Student: How does a nanobody grip a surface where acidic side chains lie among small nonpolar ones and exposed aromatic rings? That is the problem posed by this DUF1292 domain-containing protein from Lachnospiraceae.

The target is: MRVLLKNFETGDFYVKEAYEVSYGIVDVDTEQRAVVFELSDGTGDFGIKGLSPEEGNELVRKVAIQGYIDLTHYEDVYFEPYFDEDEE

The starting nanobody, numbered sequentially like the target, is: QVQLVESGGGLVRTGGSLRLSCAASGSIDRIPRMKWYRQAPGLQREWIATIYRGGMILYASSVEGRFTGSRENEETVYLYLNNLEPEDTAVYYCEVYDVEEGKSYWGQGTQVTVSS

In silico complex, binder last:
């Protein structure tokens, strides 16, 4: 699955390839929800937080049907929920 | 080569609790994600939760508030099943995707049976 992203500091577009996308709950206490893209190249996964169930499921549905998604309108797309920082 | 072993399943009454474990072994340098699934007889396998290496957990909406994941270390995760109902009866599986091999590894599963 190809994900089109925008670097909002430079204005440049770039693409990441994800092998899986999931919508779920990341914090039960605040009911925070996210769509998470899992990358096939072994780099950090990323996501979009704060989506309603309707928004998140529609996003997953689009990606599953089309095999690509345009996320260039999301500024807060960088989300690394689990990795310790690796040495270089 | 990754091997996964689930344990902790059993027979429990409605309202009961169980702790499931998944232990990974083999040639594993990094496990970015460990996932829980379940499959009831005659149904499709259902994703339940993903436990990421850094400790974040993504839960399916169907189990919000009743199931809690945790990660003891890079190779071992738990799934705490609370307030169990007969509809939770299934075989529970863990899964690891090996990015370098492009391949998923599955455990044998552990049976959870919830009686009234």
């Amino acid at each position: 699955m190809r994900v089109l992203l925008k670097n909002f500091e430079t204005g440049d577009f770039y693409v990441k390839e994800a092998y899986e996308v999931s919508y779920g709950i990341v914090d039960v206490d605040t009911e925070q929800r996210a769509v998470v893209f899992e990358l096939s190249d072994g780099t950090g996964d990323f996501g979009i937080k704060g989506l309603s169930p309707e928004e998140g499921n529609e996003l997953v549905r689009k990606v599953a049907i089309q095999g690509y998604i345009d996320l260039t309108h999301y500024e807060d797309v960088y989300f690394e929920p689990y990795f310790d920082e690796d040495e270089e | 080569q990754v091997q996964l072993v689930e344990s902790g399943g059993g027979l429990v009454r409605t309202g009961g609790s169980l702790r499931l474990s998944c232990a990974a072994s083999g040639s594993i340098d990094r496990i970015p994600r460990m996932k829980w699934y379940r499959q009831a007889p005659g149904l499709q396998r259902e994703w339940i939760a993903t436990i990421y290496r850094g400790g974040m957990i993504l839960y399916a909406s169907s189990v919000e508030g009743r199931f809690t994941g945790s990660r003891e270390n890079e190779e071992t995760v738990y799934l705490y099943l609370n307030n169990l109902e007969p509809e939770d009866t299934a075989v529970y599986y863990c899964e690891v995707y090996d990015v370098e091999e492009g391949k998923s590894y599955w455990g044998q599963g552990t049976q959870v049976t919830v009686s009234s």

Tutor: Covering a carboxylate costs it its water, so the binder has to offer something in return. Every structure and outcome here is computed, and none is measured. We compare each mutant with the template, the best design so far.

Student: In the binder, R33 forms salt bridges with target E38 and D45 and hydrogen bonds to Y19 and the L39 backbone. Y52 rests on target V36 and hydrogen-bonds to E38, and Y97 leans on target Y19. Rate R33->P + Y52->I + Y97->Q: helps, hurts, or neutral?

Tutor: It hurts badly in the prediction, and no reliable complex emerges. Proline and isoleucine cannot replace those polar bonds, which may matter, but the swaps share the blame.

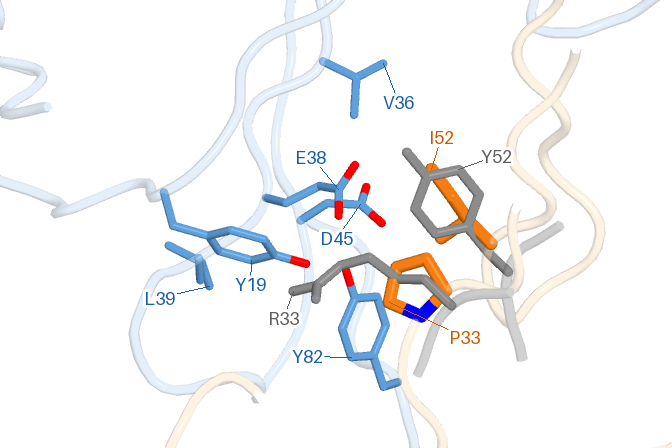
Y52->I and R33->P near target Y19, V36, E38 and D45, with old side chains gray, new ones orange and target residues blue. These views use one predicted model apiece and draw its polar contacts as dashes; a bond that most other predictions lack is treated as absent in the text.

Student: Binder P32 grazes target Y82 and F83, L58 lies across target S22, G24 and V36, and Y59 pairs backbones with target I25. Weaker or stronger with P32->V + L58->T + Y59->K?

Tutor: Predicted to be much weaker, with no trustworthy placement. Threonine may cover that flat strand surface poorly, though this mutant cannot single it out.

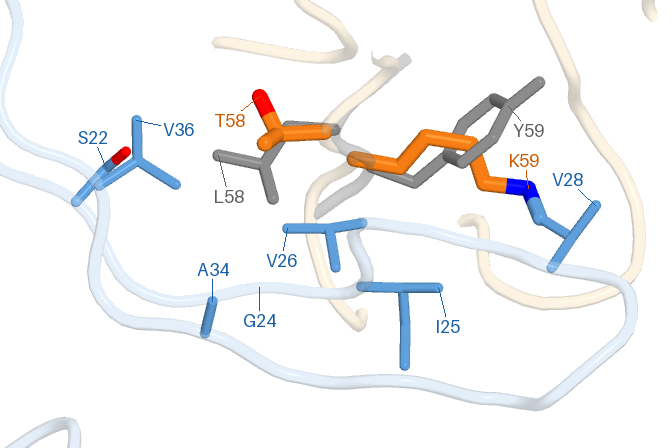
L58->T and Y59->K beside target S22, G24, I25 and V36.

Student: Like P32, binder T50 and G54 make only glancing contact, with target E38 and F83 respectively. Should I expect P32->L + T50->D + G54->K to leave binding intact?

Tutor: Expect a large change for the worse, again without a dependable pose. Aspartate next to target E38 could be repelled, and losing glycine could strain the loop. Both are conjectures.

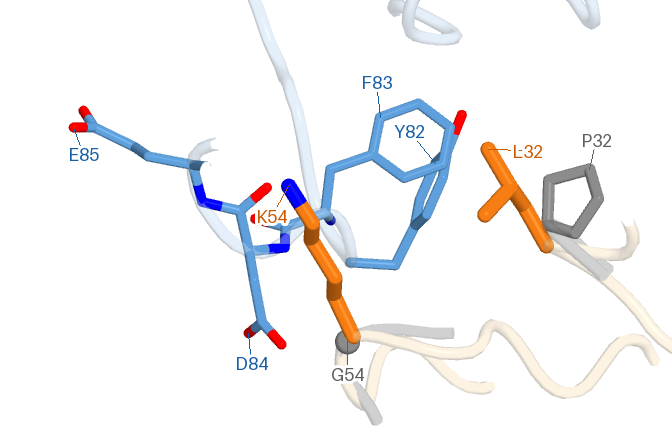
P32->L and G54->K near target Y82 and F83, with the mutant laid onto the template's pose.

Student: Explain what P32->V does alone, given that proline's light touch on target Y82 and F83.

Tutor: It leaves predicted binding about unchanged, and we keep the template. Valine just brushes target G42. The earlier collapse involving this swap therefore probably needed L58->T, Y59->K or both.

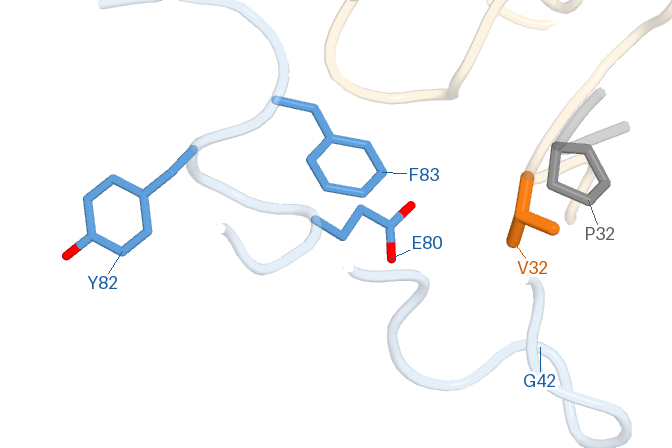
P32->V among target G42, Y82 and F83.

Student: Binder Y97, in CDR3, sits against target Y19. Which direction does binding move with Y97->E?

Tutor: It stays roughly flat in the model, so the template stands. Glutamate still lies against Y19, suggesting that this contact does not require a ring.

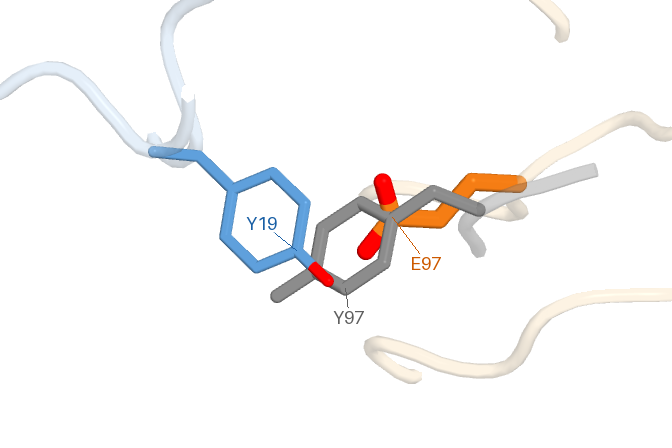
Y97->E next to target Y19.

Student: Take the same tyrosine on target Y19 and give me a call on Y97->R: keep, cut, or indifferent?

Tutor: Keep; predicted binding improves, and R97 enters the template. Its partner is still Y19, so the contacts alone don't explain the gain. Arginine can stack on aromatic rings and may suit the acidic surroundings, though glutamate's harmlessness argues against charge being the whole story.

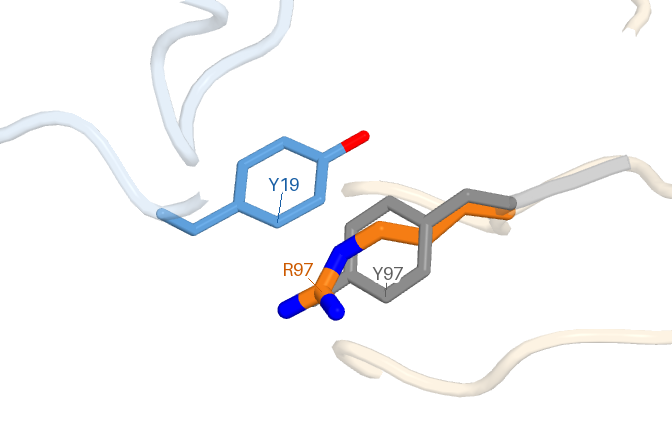
Y97->R next to target Y19.

Student: Binder Y52 covers target V36 and E38 and hydrogen-bonds to the latter. How do you rate Y52->V?

Tutor: It hurts the prediction severely. Valine touches target Y82 instead, and neighbours shift: binder R33 loses its bond to the target L39 backbone and gains one to Y82, while binder L58 slips from target S22 toward V26. The large ring seems to hold this region in register.

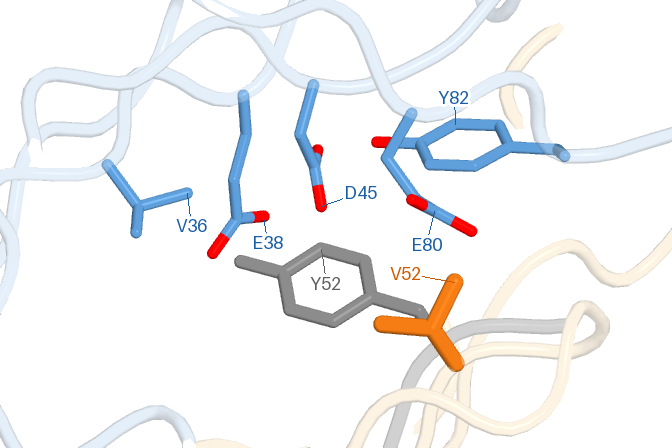
Y52->V among target V36, E38 and Y82.

Student: Binder R33 bridges to target E38 and D45, R53 rests on target Y82, and L58 covers target S22, G24 and V36. Is R33->S + R53->H + L58->P weaker or stronger?

Tutor: Far weaker by prediction, with no credible docking. Two positive charges go, and proline may distort the strand beside the backbone pairing at Y59. Any of these could contribute.

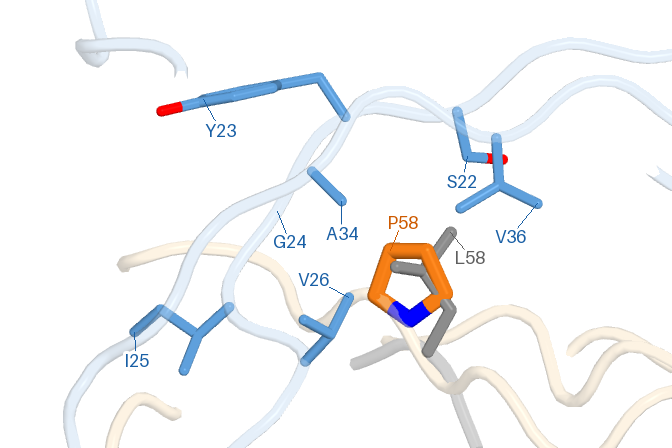
L58->P facing target S22, G24 and V36.

Student: Besides those R33 salt bridges, binder M56 touches target Y78 and E80, and I57 skims target I25 and V26. Would R33->N + M56->R + I57->V change binding?

Tutor: Yes, for the better in the model, and all three join the template. N33 hydrogen-bonds to target E38 and Y82, R56 takes over the salt bridge to D45, and V57 makes a backbone bond with D27. Binder R30 and R53 settle on target F83, while Y52 loses its bond to E38. Sharing the acids between two residues may fit better, but no swap earns the credit alone.

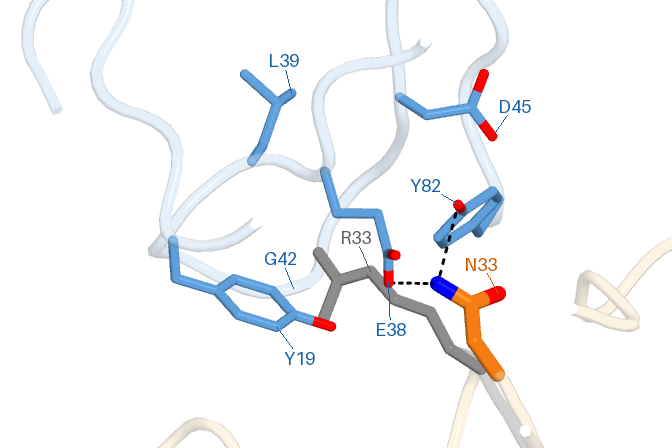
R33->N among target E38, D45 and Y82.

Student: So binder R56 pairs with target D45 and V57 with the D27 backbone. Y59 bonds to the target I25 backbone and lies on D27 and V28. Explain what R56->H + V57->A + Y59->W does.

Tutor: It impairs predicted binding. H56 offers D45 a hydrogen bond in place of the salt bridge, and A57 loses the backbone bond. W59 keeps its bond to I25 but leaves D27 and V28. Binder E64 also nears target E31, a like charge. Several small losses probably add up.

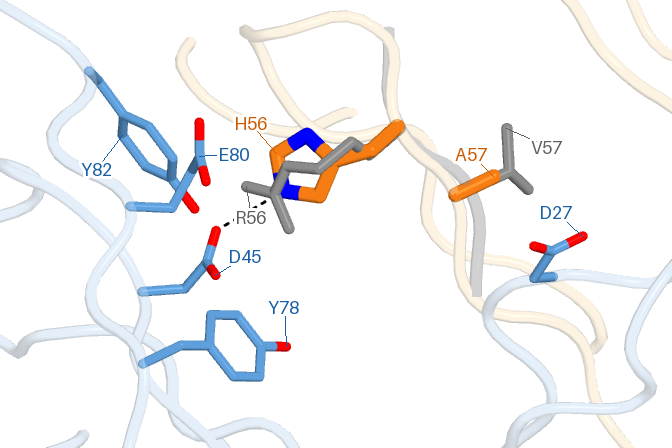
R56->H and V57->A near target D27, D45 and E80.

Student: Binder Y52 now covers target V36, E38 and D45, L58 spans target S22, G24 to V26 and V36, and R97 meets target Y19. Which way does Y52->F + L58->I + R97->G move binding?

Tutor: Downward, the model says. F52 keeps the same partners and I58 most of them, but G97 has no lasting contact, and binder E64 again approaches target E31. Losing the side chain on Y19 is a plausible cause, though it is not isolated.

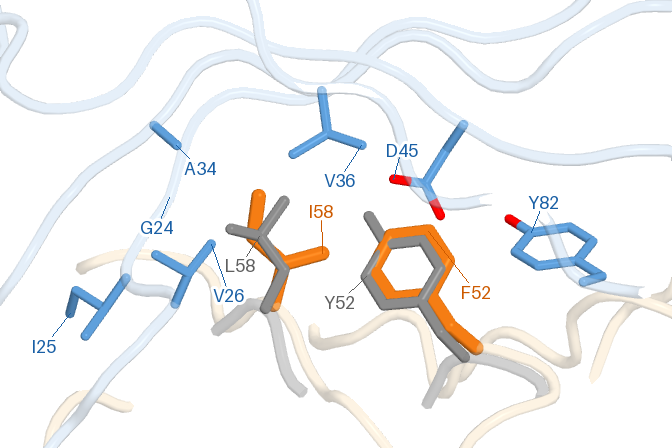
L58->I and Y52->F near target G24, V26, V36 and D45.

Student: Binder R30, in CDR1, lies against target F83. Keep or cut R30->S?

Tutor: Cut; computed binding worsens. Serine hardly reaches F83, and binder E64 sits close to target E31 here too. Arginine's length, and perhaps its attraction to the ring, appears useful at this edge.

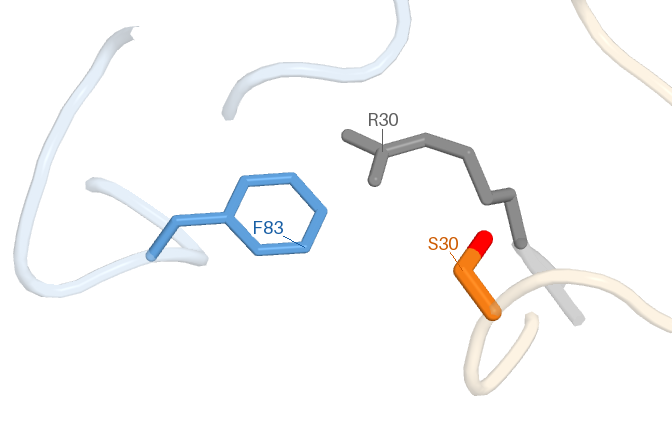
R30->S beside target F83.

Student: Binder Y52 sits over target V36, E38 and D45, R53 on target Y82 and F83, and Y59 along target I25, D27 and V28. Does Y52->E + R53->K + Y59->F help or hurt?

Tutor: It hurts greatly in the prediction, leaving no convincing complex. The other swaps are conservative, so I suspect the glutamate, which replaces a ring with negative charge beside two target acids.

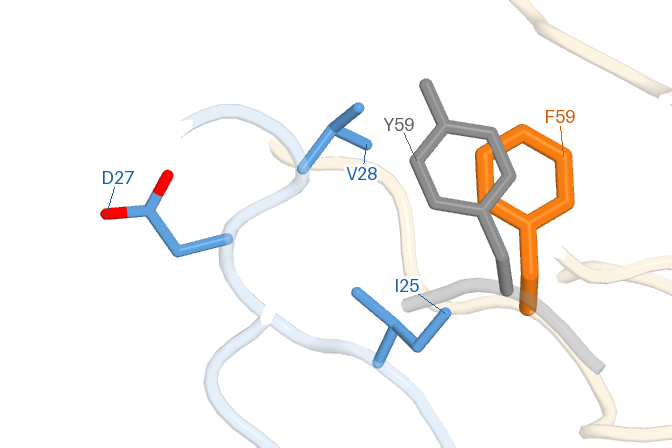
Y59->F near target I25, D27 and V28.

Student: Binder V99 touches target Y19, D41 and G42, E100 has no stable partner, and Y52 sits as before. Weaker or stronger with Y52->F + V99->Y + E100->K?

Tutor: Predicted stronger, and this becomes the template. F52 adds target Y82 to its contacts, so the hydroxyl looks dispensable. Y99 keeps valine's partners and adds a hydrogen bond to Y19. K100 still has no steady contact, although its charge may suit an acidic target. Their separate shares are unknown.

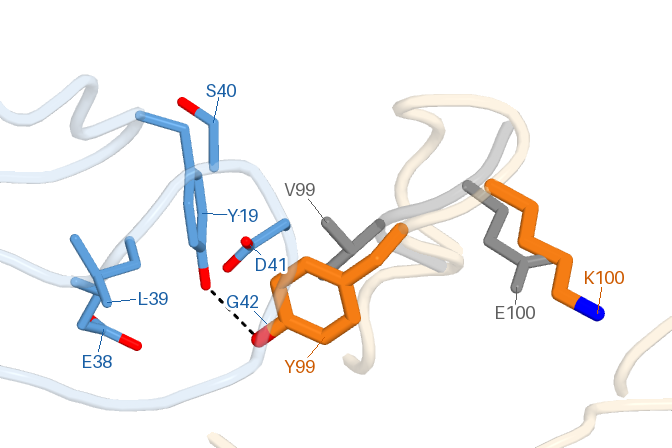
V99->Y and E100->K near target Y19, D41 and G42.

Student: With binder F52 reaching target Y82, and both R97 and Y99 on target Y19, should I expect F52->Y + R97->V + Y99->M to leave binding intact?

Tutor: No, expect it to worsen. Y52 loses Y82, while V97 still touches Y19. M99 lies on target Y19, S40 and G42 without the hydrogen bond. That missing bond and the lost positive charge are both candidate causes.

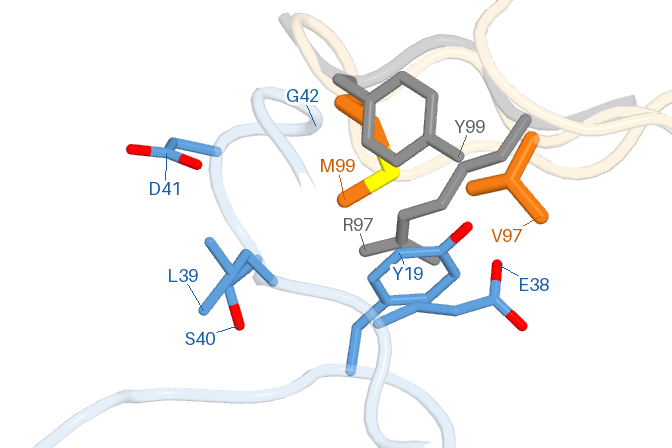
Y99->M and R97->V near target Y19, S40 and G42.

Student: Binder R30 rests on target F83, N33 hydrogen-bonds to target E38 and Y82, and Y99 to target Y19. What does R30->Q + N33->G + Y99->R do?

Tutor: It sharply impairs modelled binding. Q30 only brushes target G42, G33 loses both bonds, and binder R53 lets go of the target Y82 backbone. R99 gains bonds to the target S40 and D41 backbone, and binder R97 a salt bridge to E20, but these apparently cannot offset releasing the Y82 and F83 loop.

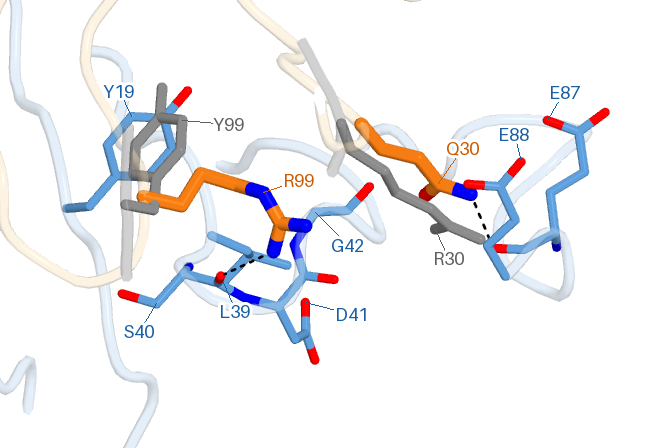
Y99->R and R30->Q with target Y19, S40 and D41, the template laid onto the mutant's pose.

Student: Binder Y99 covers target Y19, D41 and G42, hydrogen-bonding to Y19. Which direction does binding go with Y99->I?

Tutor: Downward in the prediction. Isoleucine touches the same residues but cannot make the bond. Valine, methionine and arginine lack that bond to Y19 too, so tyrosine's hydroxyl probably matters, perhaps along with its ring.

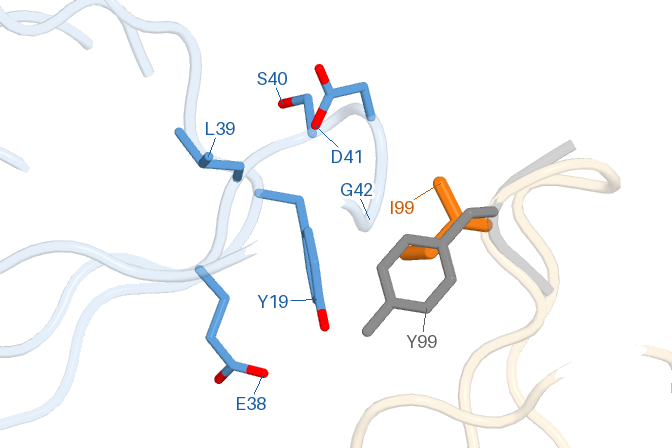
Y99->I beside target Y19, D41 and G42.

Student: Which design comes out best?

Tutor: The one carrying R33->N + Y52->F + M56->R + I57->V + Y97->R + V99->Y + E100->K. It is predicted to bind far better than the start, with a confidently modelled interface.

Its sequence is: QVQLVESGGGLVRTGGSLRLSCAASGSIDRIPNMKWYRQAPGLQREWIATIFRGGRVLYASSVEGRFTGSRENEETVYLYLNNLEPEDTAVYYCEVRDYKEGKSYWGQGTQVTVSS

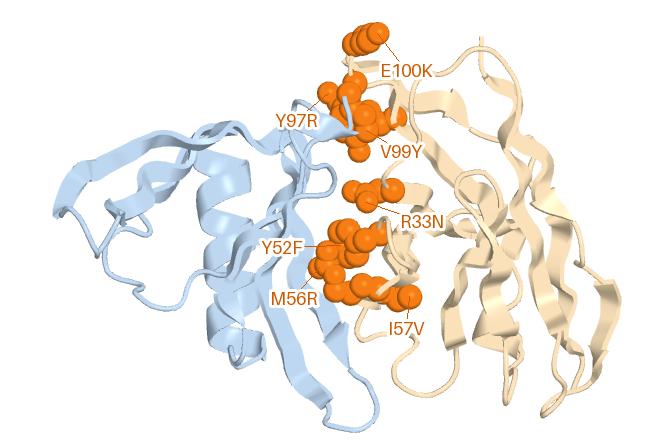
The final complex, target pale blue and binder pale orange, with side chains that differ from the start as orange spheres.

Student: What does this target want from a binder?

Tutor: The predictions favor an aromatic ring at binder 52, over target V36 and E38, with positive or polar partners for the surrounding acids: K35 for target E20 and E38, N33 for E38, and R56 for D45. They favor long arginines at 30 and 53 against the target's Y82 and F83 loop, and R97 with a hydrogen-bonding Y99 at target Y19. Along the target strand from S22 to V26, the best design retains a nonpolar L58 and the backbone pairing of Y59.

Single swaps argue against shrinking 30 or 52, or putting a purely aliphatic side chain at 99. With less certainty, since the evidence comes from combined swaps, avoid acids at 50 or 52, proline or threonine at 58, and glycine at 33 or 97.